# Side-chain swaps in a nanobody against an EthD domain

A binder at this site has to recognise a surface assembled from helix, strand and loops. Small residues offer little to grip, hydrophobic side chains lie among polar ones, and several carboxylates are costly to strip of water. The target is an EthD domain-containing protein from Alphaproteobacteria, and the binder is a nanobody. Every structure here is computed, and every gain, loss or tie is likewise an estimate and not a measurement.

Target sequence: MKDYCFVVFTKPVAGQDAEYNRWYDTRHVPDVLAVPGFVSARRYAADVEGGRQYLALYGMKADDPEAVLADLSARAGTERMPMSPALDNESISAVLYEALEPLEAASE

Starting nanobody: QVQLVETGGGLVQPGGSLRLSCTASGFLLQYFTMHWVRQAPGKGLEWLSSIKAFNNNKSYADSVKGRFTISRDNAKNTLYLQMNSLQPDDTAVYFCARSVSYRDSDEMDYWGQGTQVTVSS

Predicted structure:
């Protein structure tokens, strides 16, 4: 079993930041964490060219990270993981990173 | 139900252009790696192009690089193949297909019915 980080950049539809963030925080993050293999999530924001950009870092522990992401993809847009019209569908950019050695899982 | 439907095929002269469309239902195509594949008369399947889930990275077979462009419109849940500078060797049935997994571009679980493209003077 290895550690990964799924790094996701998105933007809201212009002027819909409040609804986008409400959906993201109260529905989307919990729905992603319900996918077996995802173990943590933290969100960040920055002002960039073209407006405010949002980042989500999802921690994953898996033997087969490809299967975890396939499960996520199959849920998206269903009642298990409804997608918000406040999300700019053209802005989504995500990459899976493998943790490099040496590594510690975050402990609190 | 998962379904893929291709449209936009037809007869075109050498040097001409066509744009194929593939409309998806039952899933959001932006969350899957999507492909265009063709089958010329009497030949096997030839992979042409892919667009990756999540990050829109695009790849092309050498035979079509520079002439064909894959794209998608997420609002319409539709995948496109813009084909320019068509030649008789491009005559084939063109299919869109969805990958089984995030990274496995060789294994596809759903296919459209195909659309015929014929390039003839």

Numbering runs sequentially along each chain, not by an antibody scheme. Each design makes one swap in the template, the best design so far, which at first is the starting nanobody.

1. Y102L replaces a CDR3 tyrosine that rests against L69 of the target helix. Computed binding holds about level, and the template stays. Leucine keeps the L69 contact and forms a backbone hydrogen bond to target E66, which suggests that a smaller hydrophobic group can serve here.

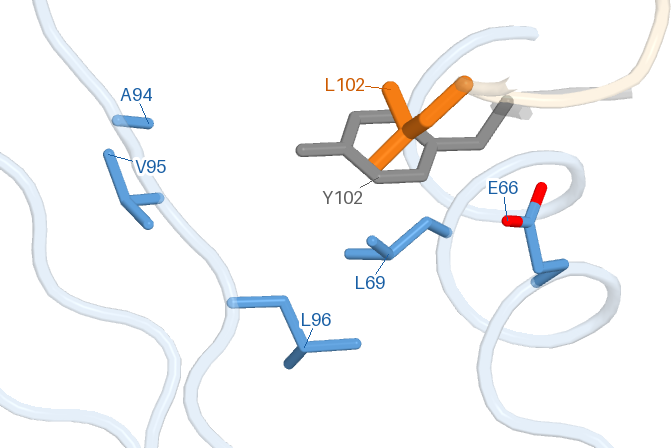
Y102L near target E66, L69, A94, V95 and L96, with the old side chain in gray, the new one in orange and target residues in blue. In every panel, a dashed line is a polar contact in that particular model; the discussion ignores those that don't recur across predictions.

2. N55S shortens a CDR2 asparagine that grazes S93 and A94 on a target strand. The modelled interface deteriorates sharply, and the swap is left behind. No reliable pose emerges, a result that such faint original contacts do not explain.

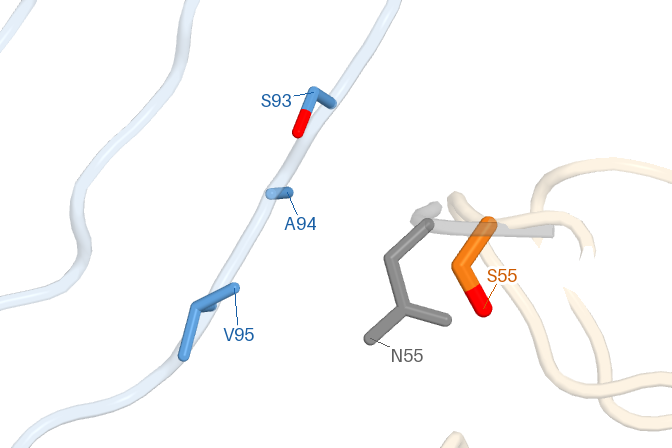
N55S beside target S93, A94 and V95.

3. F32S puts serine in place of a CDR1 phenylalanine that lies against target S73. Computed binding goes far down, so phenylalanine stays. The nanobody has no well-defined placement, perhaps because serine cannot cover the helix surface as the ring does.

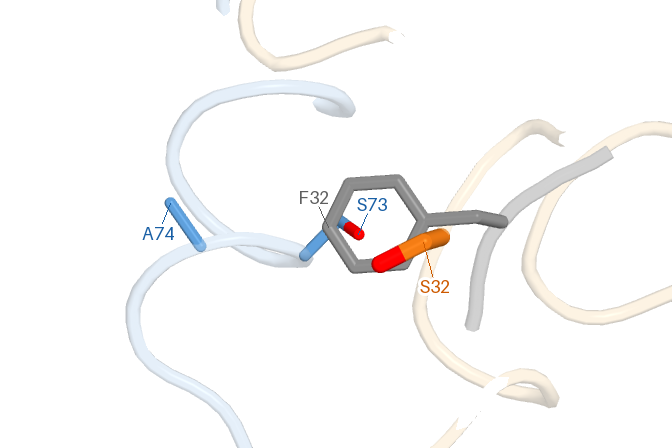
F32S with target S73 and A74.

4. D104K reverses the charge of a CDR3 residue that only brushes target E66. The modelled interface is about as good as before, and the template is unchanged. Lysine remains just as peripheral, although binder N74 gains packing against target N89, and binder Y102 against E66. Position 104 probably engages the carboxylate too loosely for its charge to matter much.

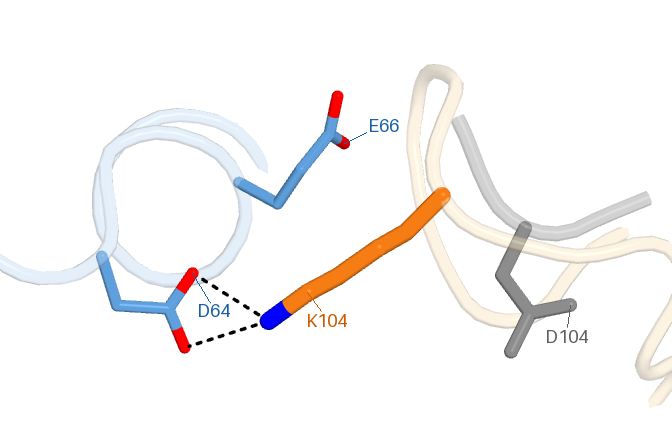
D104K near target D64 and E66.

5. Y102W enlarges the CDR3 ring that contacts target L69. A large drop in computed binding follows, and tyrosine is retained. No dependable pose is found. Since leucine is tolerated, the likely difficulty is the bulk or shape of the indole.

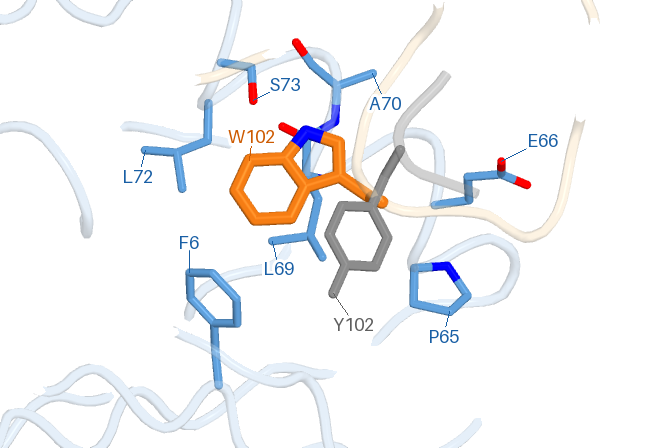
Y102W laid onto the template's pose, among target F6, P65, E66, L69, A70, L72 and S73.

6. F54M exchanges the CDR2 phenylalanine that meets target F6, L72 and A94 for a flexible thioether. The modelled interface deteriorates severely, and the template stands. The variant cannot be placed with confidence, suggesting that this nonpolar patch needs a flat, rigid ring as well as hydrophobicity.

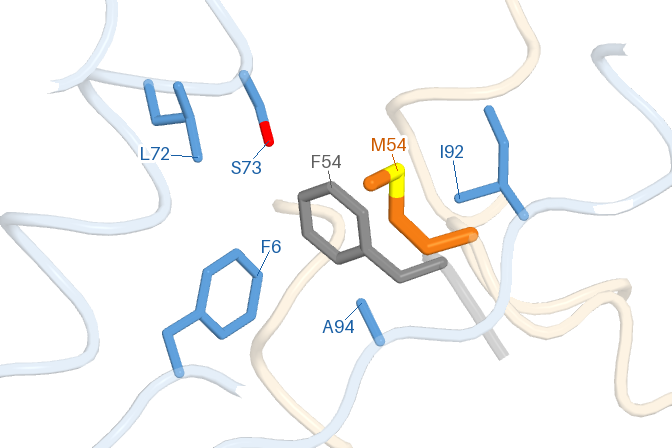
F54M among target F6, L72, S73, I92 and A94.

7. S101P replaces a CDR3 serine that touches target E66 and hydrogen-bonds to it. Computed binding goes up, and this design becomes the template. Proline lies against L69, A70 and S73 of the target helix, while binder R103 gains a salt bridge to target D64. The new contacts, possibly helped by a stiffer loop, appear to outweigh the lost hydrogen bond.

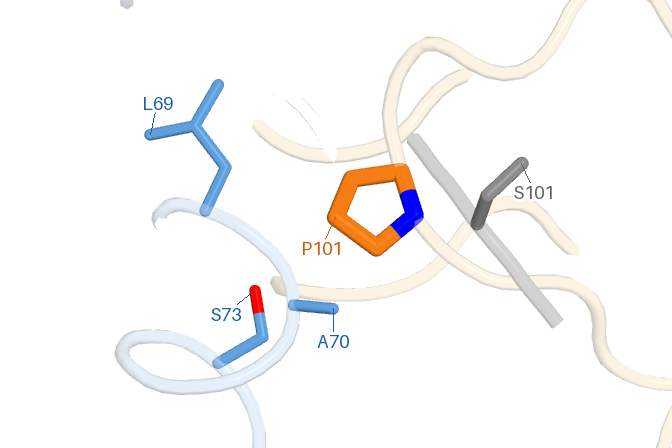
S101P by target L69, A70 and S73, with the old binder laid onto the new pose.

8. F32T sets a small, branched alcohol where the CDR1 ring meets target S73. Computed binding goes down steeply, and the swap is dropped. There is no trustworthy pose to inspect, but threonine, like serine, probably lacks the necessary reach and nonpolar area.

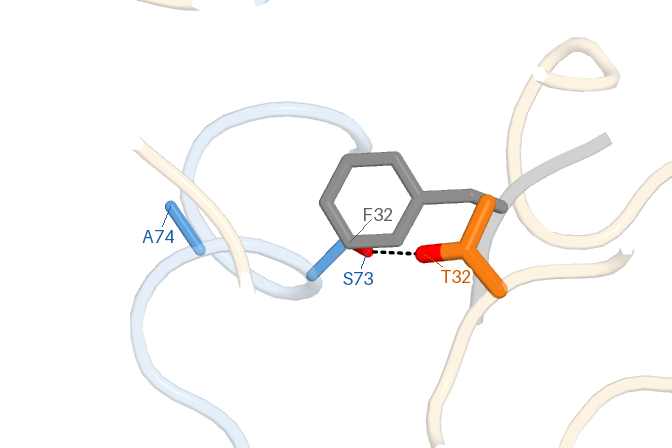
F32T beside target S73 and A74.

9. F32H offers target S73 an imidazole in place of the same phenyl ring. The modelled interface deteriorates greatly, leaving the template as it is. Again no clear binding mode appears. Aromaticity alone seems insufficient when the ring is smaller and more polar.

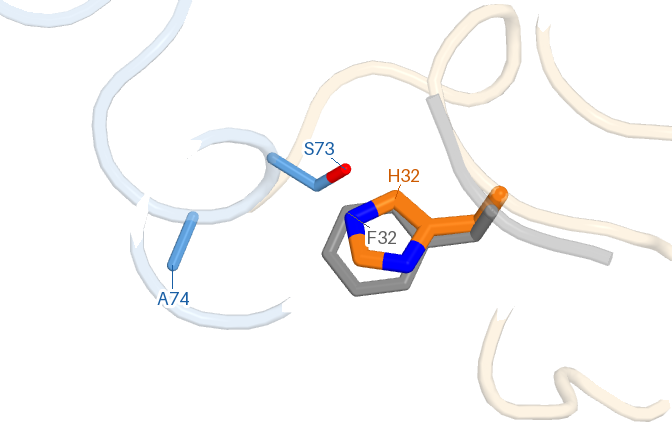
F32H next to target S73 and A74.

10. N55S is now made in the template carrying P101, where the asparagine lightly touches target I92 and A94. The modelled interface improves, and the swap is carried forward. Serine merely grazes I92, and binder P101 loses its packing against target A70, so the contacts do not explain the gain. The contrast with design 2 suggests that the effect depends on the rest of the binder.

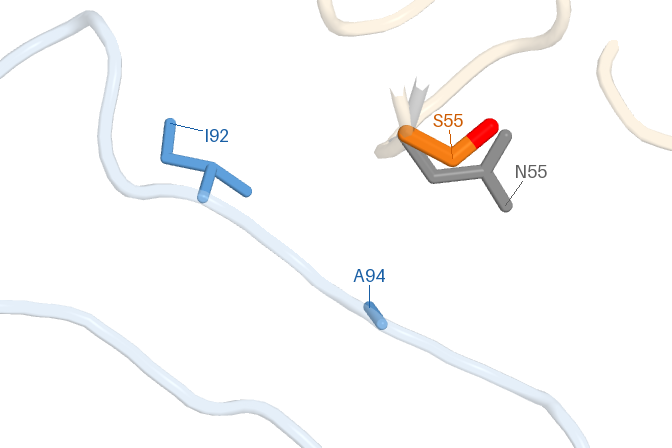
N55S with target I92 and A94.

11. L28Y changes a CDR1 leucine that sits on the target loop at A76 and G77. Computed binding goes down by a wide margin, so leucine is kept. Tyrosine retains only G77, and the pose shifts. Binder Y31 trades target I92 for M83, and binder F54 moves onto I92, giving up target F6 and a backbone hydrogen bond with A94. The larger ring probably displaces the nanobody, at a cost that a new hydrogen bond from binder N56 to target E90 does not repay.

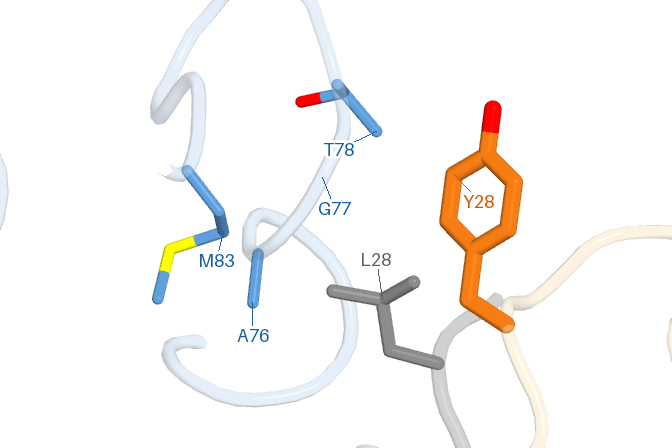
L28Y near target A76, G77, T78 and M83.

12. R103V removes a CDR3 arginine that forms salt bridges with target D64 and E66 and leans on the latter. The modelled interface deteriorates, and arginine stays. Valine scarcely reaches E66, and the loss of charge pairing is the likely cause.

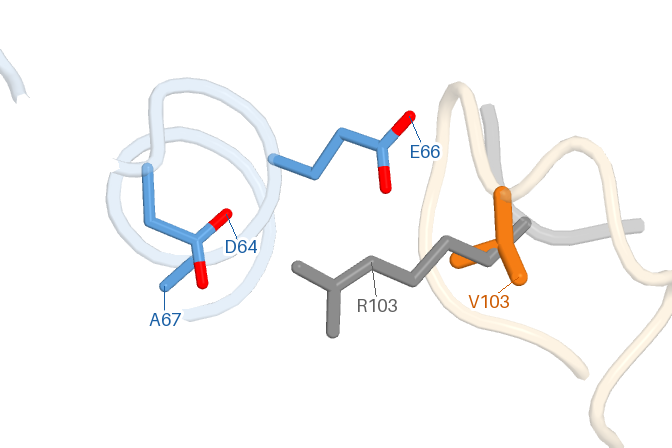
R103V with target D64, E66 and A67.

13. F32Y adds a hydroxyl to the CDR1 ring, which in this template contacts target S73 and A74. Computed binding is essentially unchanged, and the swap is not adopted. Tyrosine still covers S73 and hydrogen-bonds to the backbone of A74. The six-membered ring seems to be what counts, with the added bond perhaps only offsetting the hydroxyl's lost contact with water.

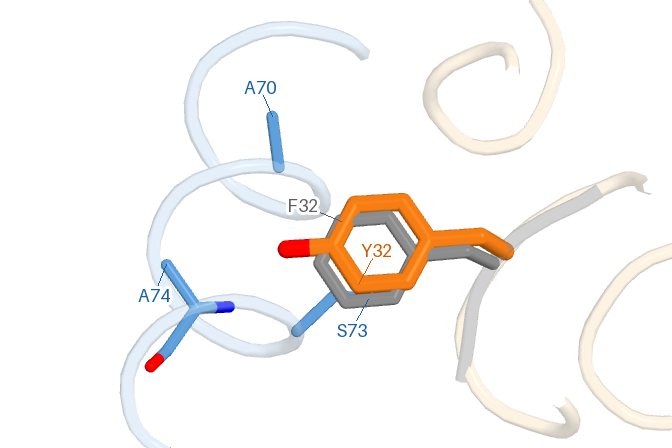
F32Y beside target A70, S73 and A74.

14. K52F puts an aromatic ring in place of a CDR2 lysine that makes no persistent contact with the target. Computed binding goes up, making this the new template. Phenylalanine has no lasting target contact either, but binder Q30 gains packing against target I92, while binder F32 loses target A74. The benefit may be indirect, through the shape of the binding loops, though the contacts do not establish this.

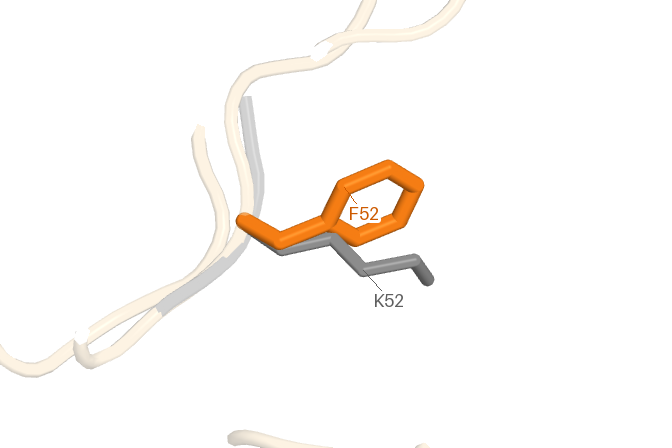
K52F, with no target residue close enough to be drawn.

15. S55G strips the side chain from the CDR2 serine that brushes target I92. The modelled interface deteriorates markedly, and serine is retained. Glycine still grazes I92, but the nanobody shifts: its Q30 leaves I92, and its framework N74 loses both packing and a backbone hydrogen bond to target E90. Glycine's extra backbone freedom may unsettle the loop and, with it, the pose.

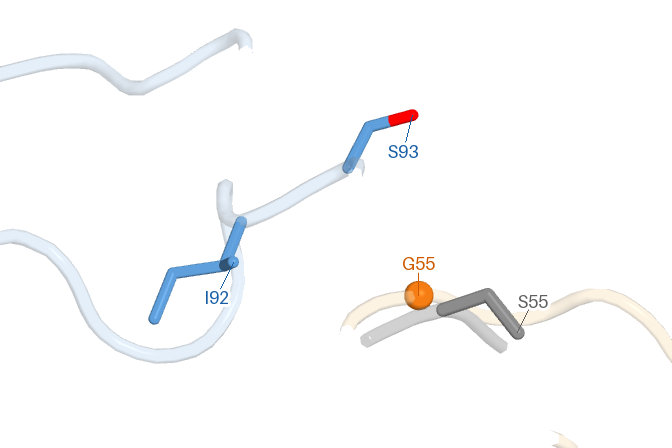
S55G near target I92 and S93.

16. F54L replaces the CDR2 residue whose ring rests on target F6 and A94 and whose backbone hydrogen-bonds to that of A94. Computed binding goes far down, and the template is kept. Leucine contacts target I92 instead, binder Q30 loses I92, and binder N74 loses its hydrogen bond to the backbone of target N89. Binder D73 no longer sits near the like-charged target E90, but that does not compensate. As with methionine, an aliphatic group seems unable to match the ring's fit against F6.

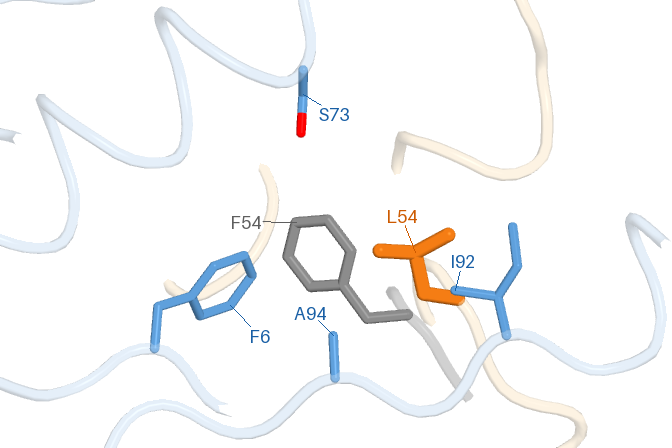
F54L among target F6, S73, I92 and A94.

17. F32T is made with F52, S55 and P101 in place, replacing the CDR1 ring that still touches target S73. The modelled interface deteriorates sharply, so phenylalanine remains. No convincing pose results, implying that the gains elsewhere have not removed the need for this ring.

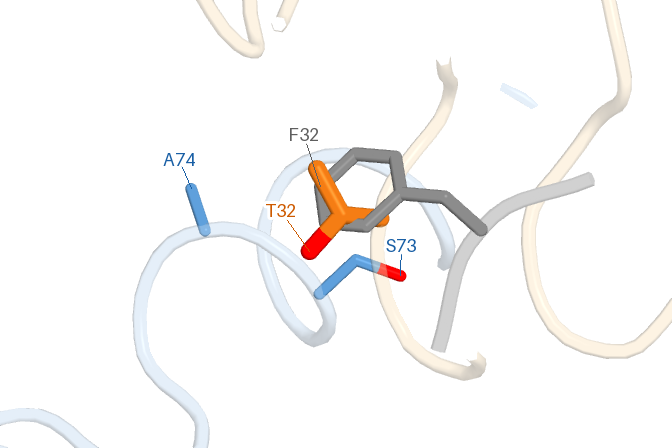
F32T with target S73 and A74.

The best of the series is design 14, which carries K52F, N55S and S101P. Its computed binding is far above that of the starting nanobody, and its interface is predicted with moderate confidence.

Final nanobody: QVQLVETGGGLVQPGGSLRLSCTASGFLLQYFTMHWVRQAPGKGLEWLSSIFAFSNNKSYADSVKGRFTISRDNAKNTLYLQMNSLQPDDTAVYFCARSVPYRDSDEMDYWGQGTQVTVSS

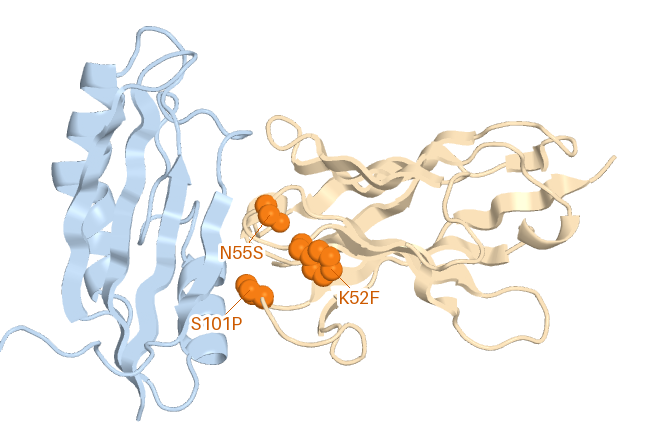
The whole final complex, with the target in pale blue, the binder in pale orange and the side chains that differ from the start as orange spheres.

The predictions favor a binder anchored by two rings: phenylalanine at 54 against target F6 and A94, and phenylalanine or tyrosine at 32 against target S73. In CDR3 they favor proline at 101 along the helix, tyrosine or leucine at 102 beside target L69, and arginine at 103 to pair with target D64 and E66. Binder L28 suits the target loop at A76 and G77. Binder Y31 and N74 also supply packing and hydrogen bonds, although neither is varied. Phenylalanine at 52 and serine at 55 appear to help indirectly, the serine only once P101 is present.

The swaps to avoid, by the same predictions, are small polar residues or histidine at 32, aliphatic replacements at 54, tryptophan at 102, tyrosine at 28, glycine at 55, and a short, uncharged side chain such as valine at 103.